Q: What is the target, and where does the binder sit?

A: It is the Rho-GAP domain of human StAR-related lipid transfer protein 13. The binder, a helical minibinder of 66 residues, lies on a mostly helical site that mixes nonpolar, polar and charged side chains. However plausible, the structures and binding effects here are all predictions, not measurements.

Q: The target sequence is: VPLIVHVQRTGQPLPQSIQQALRYLRSNCLDQVGLFRKSGVKSRIHALRQMNENFPENVNYEDQSAYDVADMVKQFFRDLPEPLFTNKLSETFLHIYQYVSKEQRLQAVQAAILLLADENREVLQTLLCFLNDVVNLVEENQMTPMNLAVCLAPSLFHLNLLKKESSPRVIQKKYATGKPDQKDLNENLAAAQGLAHMIMECDRLF

The starting binder is: MTDAILVRLFRRAVAELKEAIRDGTPAERASIARRASYVVDWLKRNGDSPLYRYLISTLERYIARL

Co-folded model of the target and the binder:
């Protein structure tokens, strides 16, 4: 379901279940080691998604595993009909981090964000501010901006599904030839670098 | 900012403005008018080169046609 349809149905671009998931994670789970990196359990995540579909207005995450809820949030973004950064602008975001000097990236990404559809920009702001809160507790959760970005960028850009193969060795072996797969690797790196930068600079982007 | 990325963003904005002028609903027109105006304001704050002036005047011309 596109973000604009959520806005049309409820006035909010994020469904209540995802808003509540982010609130739950922010309030109870920022100290969890490896948040967004450690996997949840597939059967429990499936059950959470079914519960959210059956009871969309008042989902309660009390006593739920942080890793299950975090994985559910990642799945929401992966399952959007287009990437959060949109089909029209995703390449531009990636090109900023491939081709623009480090000194000019903030200005370039500020301009790109202004051109996002309103619902996408609102969701991006909410997510980046939440992820910045995660980074602010890195001493407890061990999640640097780059660690978070590697875990989340595939879901936010709809990258060539490499997130389950997070081992550098497996990724290196798969792309050893340097042909079309090398373009995918470069895009994956740019997406992670870009998301890390946006997490760190979120106060200056909005 | 690299001029090439700025021109790419500008071309995307103009394309969306042209589509809205031709076939846009009131909501689509309002959305791109707002977003293109944000870009115009950003350009005014961040430069005063012949390129910046051209981009600003061109965007303002298309916004006026919505």
């Amino acid at each position: 379901v596109p973000l604009i349809v959520h806005v049309q149905r409820t006035g909010q671009p994020l469904p209540q279940s995802i808003q509540q998931a982010l609130r739950y994670l922010r309030s109870n789970c920022l100290d969890q080691v490896g948040l967004f990196r450690k996997s949840g359990v597939k059967s429990r995540i499936h059950a959470l998604r079914q519960m959210n579909e059956n009871f969309p207005e008042n989902v309660n995450y009390e006593d739920q595993s942080a890793y299950d809820v975090a994985d559910m949030v990642k799945q929401f973004f992966r399952d959007l009909p287009e990437p959060l950064f949109t089909n029209k602008l995703s390449e531009t975001f990636l090109h900023i981090y491939q081709y623009v000097s480090k000194e000019q990236r903030l200005q370039a990404v500020q301009a790109a964000i202004l051109l996002l559809a309103d619902e996408n920009r609102e969701v991006l702001q909410t997510l980046l501010c939440f992820l910045n809160d995660v980074v602010n507790l890195v001493e407890e959760n061990q999640m640097t901006p780059m660690n978070l970005a590697v875990c989340l960028a595939p879901s936010l850009f709809h990258l060539n599904l490499l997130k389950k193969e997070s081992s550098p060795r497996v990724i290196q072996k798969k792309y050893a030839t340097g042909k079309p797969d090398q373009k995918d690797l470069n895009e994956n790196l740019a997406a992670a670098q870009g998301l890390a930068h946006m997490i760190m600079e979120c106060d200056r982007l909005f | 900012m690299t001029d090439a990325i700025l021109v790419r963003l500008f071309r995307r904005a103009v394309a969306e403005l042209k589509e809205a002028i031709r076939d846009g609903t009131p909501a689509e027109r309002a959305s791109i008018a707002r977003r293109a105006s944000y870009v115009v304001d950003w350009l005014k704050r961040n430069g005063d080169s012949p390129l910046y002036r051209y981009l600003i005047s061109t965007l303002e011309r298309y916004i006026a046609r919505l």

Each round mutates the best binder so far, the parent. Compared with the start, does arginine 35 to tryptophan improve binding?

A: No, predicted binding is on a par. Arg35, in the binder's second helix, hydrogen-bonds to the backbone of target Leu115 and rests against Ala117. Tryptophan bonds to the backbone of target Leu114 instead, and the pose shifts, rearranging the first helix's contacts. The exchanges seem to balance, and the parent stays.

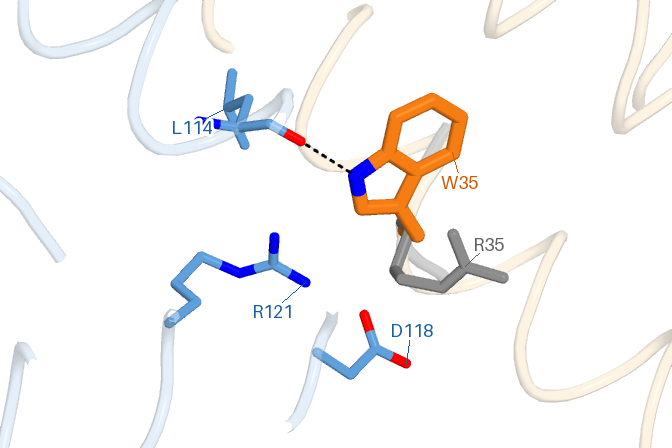
Arginine 35 to tryptophan, with the old binder overlaid on the new pose, the old side chain gray, the new orange, and target Leu114, Asp118 and Arg121 blue. Only one of the repeated predictions is pictured each time, with dashes for its possible hydrogen bonds; some don't hold up in repeat predictions, and the text doesn't count them.

Q: Does tryptophan 42 to valine compromise recognition of the target?

A: Yes, predicted recognition is severely compromised. From the second helix, the binder's Trp42 covers target Gln107, Ala111 and Leu114. With valine, no reliable binding arrangement emerges, probably because so small a side chain cannot span that patch.

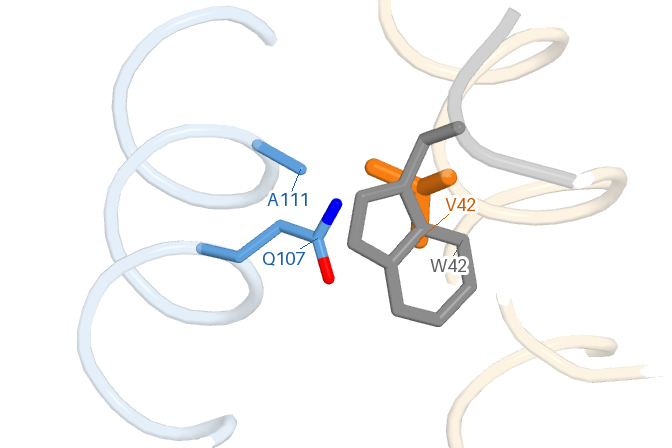
Tryptophan 42 to valine near target Gln107 and Ala111, with the old binder overlaid on the new pose.

Q: How does leucine 9 to isoleucine change affinity?

A: It probably raises it, by the prediction. In the binder's first helix, Leu9 meets target Thr92, Ala111 and Ala112, whereas isoleucine keeps just the alanines. Binder Arg8 also replaces Ile5 against target His95. These contacts do not clearly explain the gain, but Ile9 joins the parent.

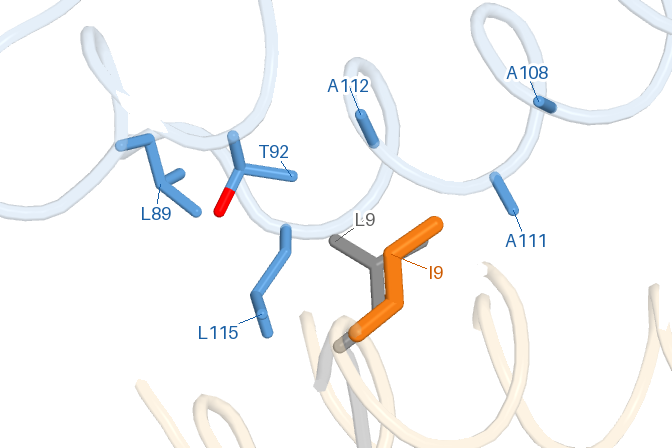
Leucine 9 to isoleucine among target Thr92, Ala111 and Ala112.

Q: Does methionine 1 to serine hurt binding?

A: Yes, it is predicted to hurt, so methionine stays. At the binder's tip, methionine only grazes target Gln104, and serine only grazes Tyr99 and Val100. The cost may be indirect: among several shifts, binder Thr2 loses its backbone hydrogen bond to target Gln104, although binder Tyr52 gains a bond to target Gln107.

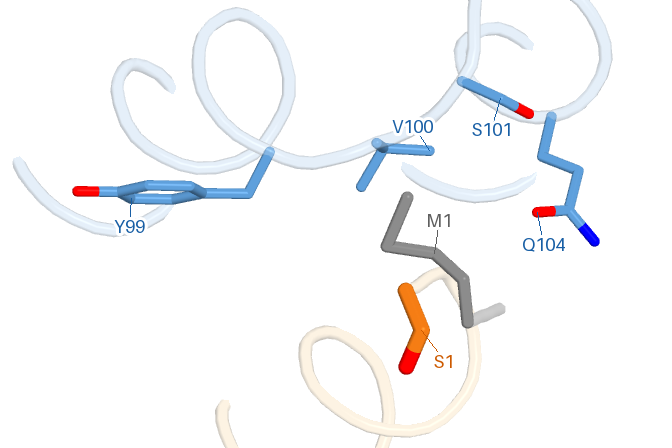
Methionine 1 to serine near target Tyr99, Val100 and Gln104.

Q: True or false: glutamate 19 to aspartate would outperform the parent.

A: False, it is expected to underperform. Glu19, in the binder's first helix, forms a salt bridge with target Lys88. Aspartate has the same charge but is a carbon shorter and apparently cannot reach. A new bridge from binder Arg12 to target Glu91 does not make up the difference.

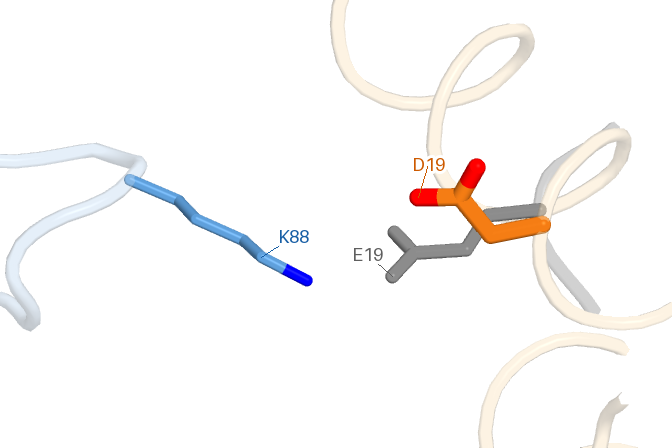
Glutamate 19 to aspartate beside target Lys88.

Q: How does valine 39 to phenylalanine look for binding?

A: Very promising: predicted binding improves greatly. Val39, in the binder's second helix, scarcely reaches target Ala111, Leu114 and Leu115. Phenylalanine settles against Ala111 and Leu115, and its ring plausibly fills nonpolar space that valine leaves open. Binder Ile9 gives up its contact with target Ala111. Phe39 is carried forward.

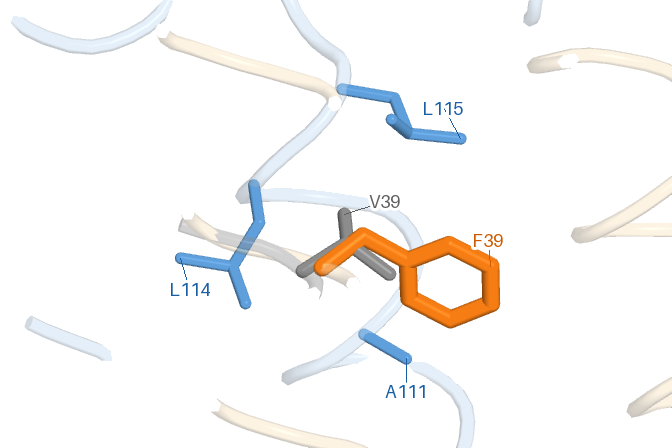
Valine 39 to phenylalanine by target Ala111, Leu114 and Leu115.

Q: Against this new parent, does methionine 1 to serine together with glutamate 28 to aspartate improve binding?

A: No, computed binding declines sharply. Binder Met1 now lies against target Gln107 and Ala108, while serine keeps Ala108 and makes a backbone-to-backbone hydrogen bond with Gln104. Neither residue at binder position 28 holds a target contact. Binder Ile9 gains packing, but Thr2 loses its bond to target Gln104, and binder Glu19 its bridge to target Lys88. The blame cannot be divided between the mutations, and both are dropped.

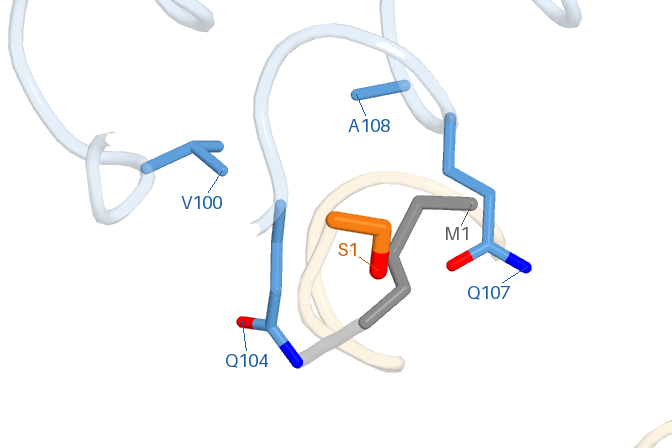
Methionine 1 to serine near target Gln104, Gln107 and Ala108.

Q: Does alanine 13 to leucine compromise recognition?

A: Yes, modelled recognition suffers badly. Ala13, in the binder's first helix, sets its methyl group against target Leu115. The leucine variant has no dependable placement on the target, which suggests there is too little room for it.

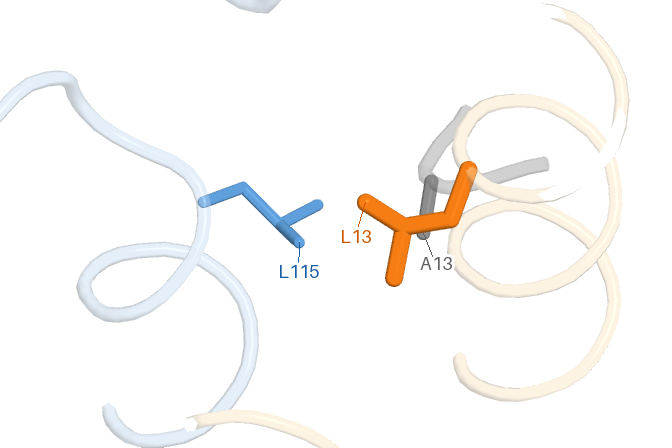
Alanine 13 to leucine beside target Leu115.

Q: What does tryptophan 42 to serine do to affinity?

A: It is predicted to lower it steeply. Tryptophan still spans target Gln107, Ala111 and Leu114, and serine leaves the complex poorly defined. Since nonpolar valine and polar serine both fare badly, the broad ring seems to be what matters.

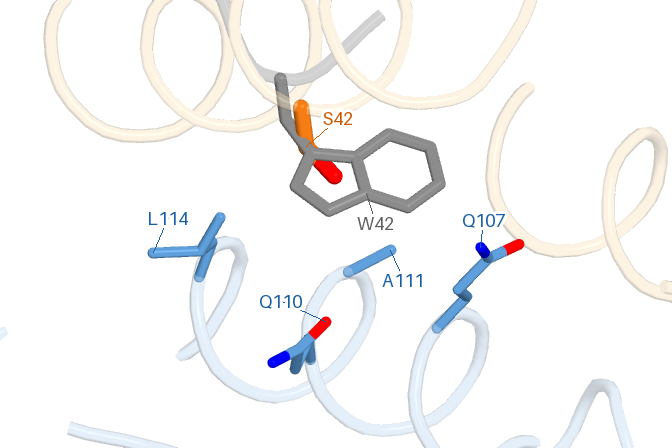
Tryptophan 42 to serine by target Gln107, Gln110, Ala111 and Leu114.

Q: Does arginine 35 to valine hurt binding?

A: Yes, it hurts predicted binding a great deal. The arginine bonds to the backbone of target Leu115 and runs along Leu115, Leu116 and Ala117. With valine, the binder's position becomes uncertain. Tryptophan, tolerated earlier, can also reach the target backbone and donate a hydrogen bond, so valine may lack both the length and the donor.

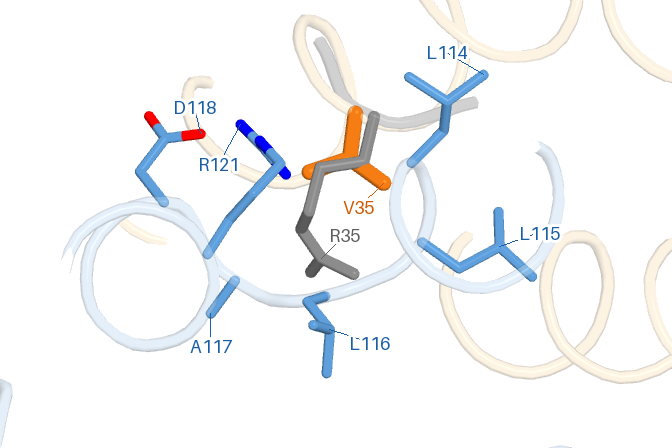
Arginine 35 to valine near target Leu115, Leu116 and Ala117.

Q: True or false: glutamate 19 to isoleucine would beat the parent.

A: False, it is expected to fall far behind. Uncharged isoleucine merely brushes target Lys88, so the salt bridge goes. Binder Arg35 and Phe39 also lose packing against target Leu115, though binder Ile9 gains it. Taken with aspartate, this suggests that both charge and reach count here.

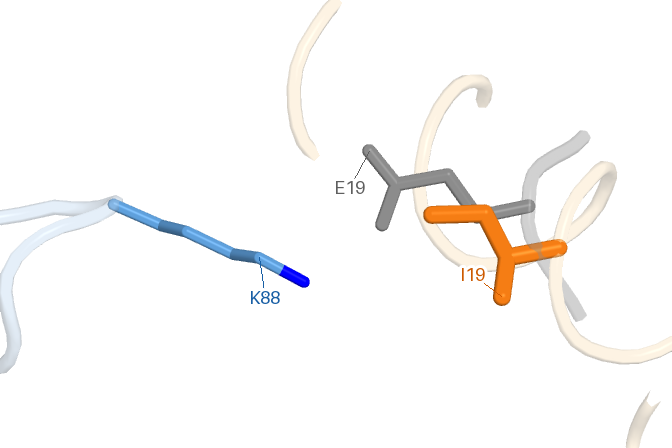
Glutamate 19 to isoleucine beside target Lys88.

Q: How does arginine 12 to tyrosine look?

A: Unremarkable, with predicted binding about the same. Arg12, in the binder's first helix, leans on target Leu89, and tyrosine adds Lys88 and Leu115. Binder Thr2 loses its backbone bond to target Gln104, however, perhaps offsetting the wider contact. The parent keeps arginine.

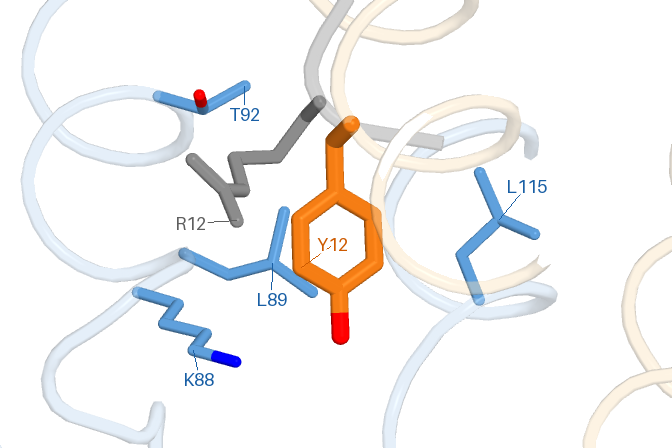
Arginine 12 to tyrosine among target Lys88, Leu89 and Leu115.

Q: Compared with the parent, does methionine 1 to serine plus isoleucine 9 to leucine improve binding?

A: Yes, predicted binding improves, and both are kept. In this parent, Ile9 only skims the target, whereas leucine nestles against target Thr92, Ala111, Ala112 and Leu115. Serine gives up methionine's contacts with target Gln107 and Ala108, and the binder's Thr2 backbone bond and Glu19 salt bridge disappear. Phe39 may have changed which shape suits position 9, but neither mutation is tried alone in this parent, so the gain belongs to the pair.

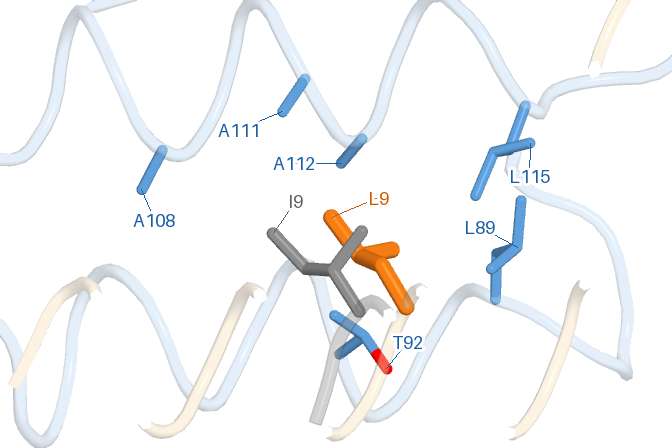
Isoleucine 9 to leucine among target Thr92, Ala111, Ala112 and Leu115.

Q: Does threonine 2 to leucine compromise recognition?

A: No, modelled recognition improves slightly. At the start of the binder's first helix, Thr2 simply rests against target Gln104. Leucine keeps that contact, extends to target Gln107 and Ala108, and regains the backbone hydrogen bond to Gln104. Its longer nonpolar side chain may seat the helix end better. Leu2 joins the parent.

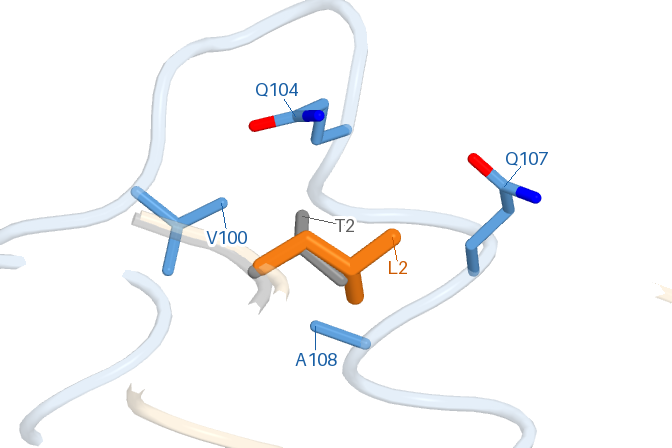
Threonine 2 to leucine by target Gln104, Gln107 and Ala108.

Q: How does isoleucine 56 to valine change affinity?

A: It probably leaves it unchanged, as computed. Position 56 lies in the binder's third helix, where neither side chain makes lasting contact with the target. Isoleucine stays.

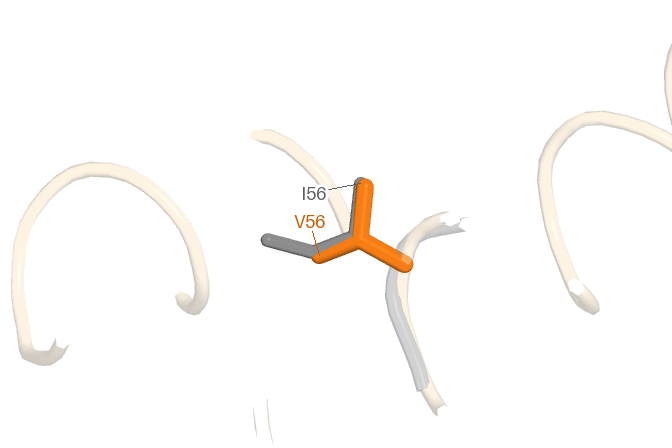
Isoleucine 56 to valine, with no target residue near enough to show.

Q: Which design comes out best overall?

A: The one with Ser1, Leu2 and Phe39, and with position 9 back at leucine. It is predicted to bind far better than the start, with a confidently modelled interface. Its sequence is: SLDAILVRLFRRAVAELKEAIRDGTPAERASIARRASYFVDWLKRNGDSPLYRYLISTLERYIARL

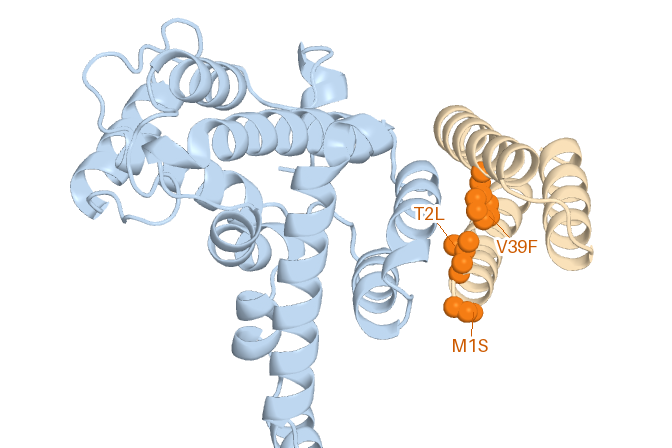
The whole final complex, with the target pale blue, the binder pale orange, and side chains that differ from the start as orange spheres.

Q: What does this target want from a binder?

A: The predictions favor close nonpolar cover over target Ala111, Ala112, Leu114 and Leu115. On the binder, that means large aromatics at Phe39 and Trp42, a small Ala13, and leucine or isoleucine at position 9, depending on its surroundings. Leu2 adds a little beside target Gln107 and Ala108.

Around that core, they favor a long hydrogen-bond donor at binder position 35 to reach the target backbone. Glutamate is preferred at position 19, although the best design lacks its salt bridge. Other modelled contacts go untested by mutation: binder Ile5 and Tyr38 add packing, and binder Arg8 and Arg34 pair with target Glu91 and Asp118, respectively.

The predictions argue against shrinking binder position 42, crowding 13, putting a short nonpolar residue at 35, or shortening or neutralizing 19.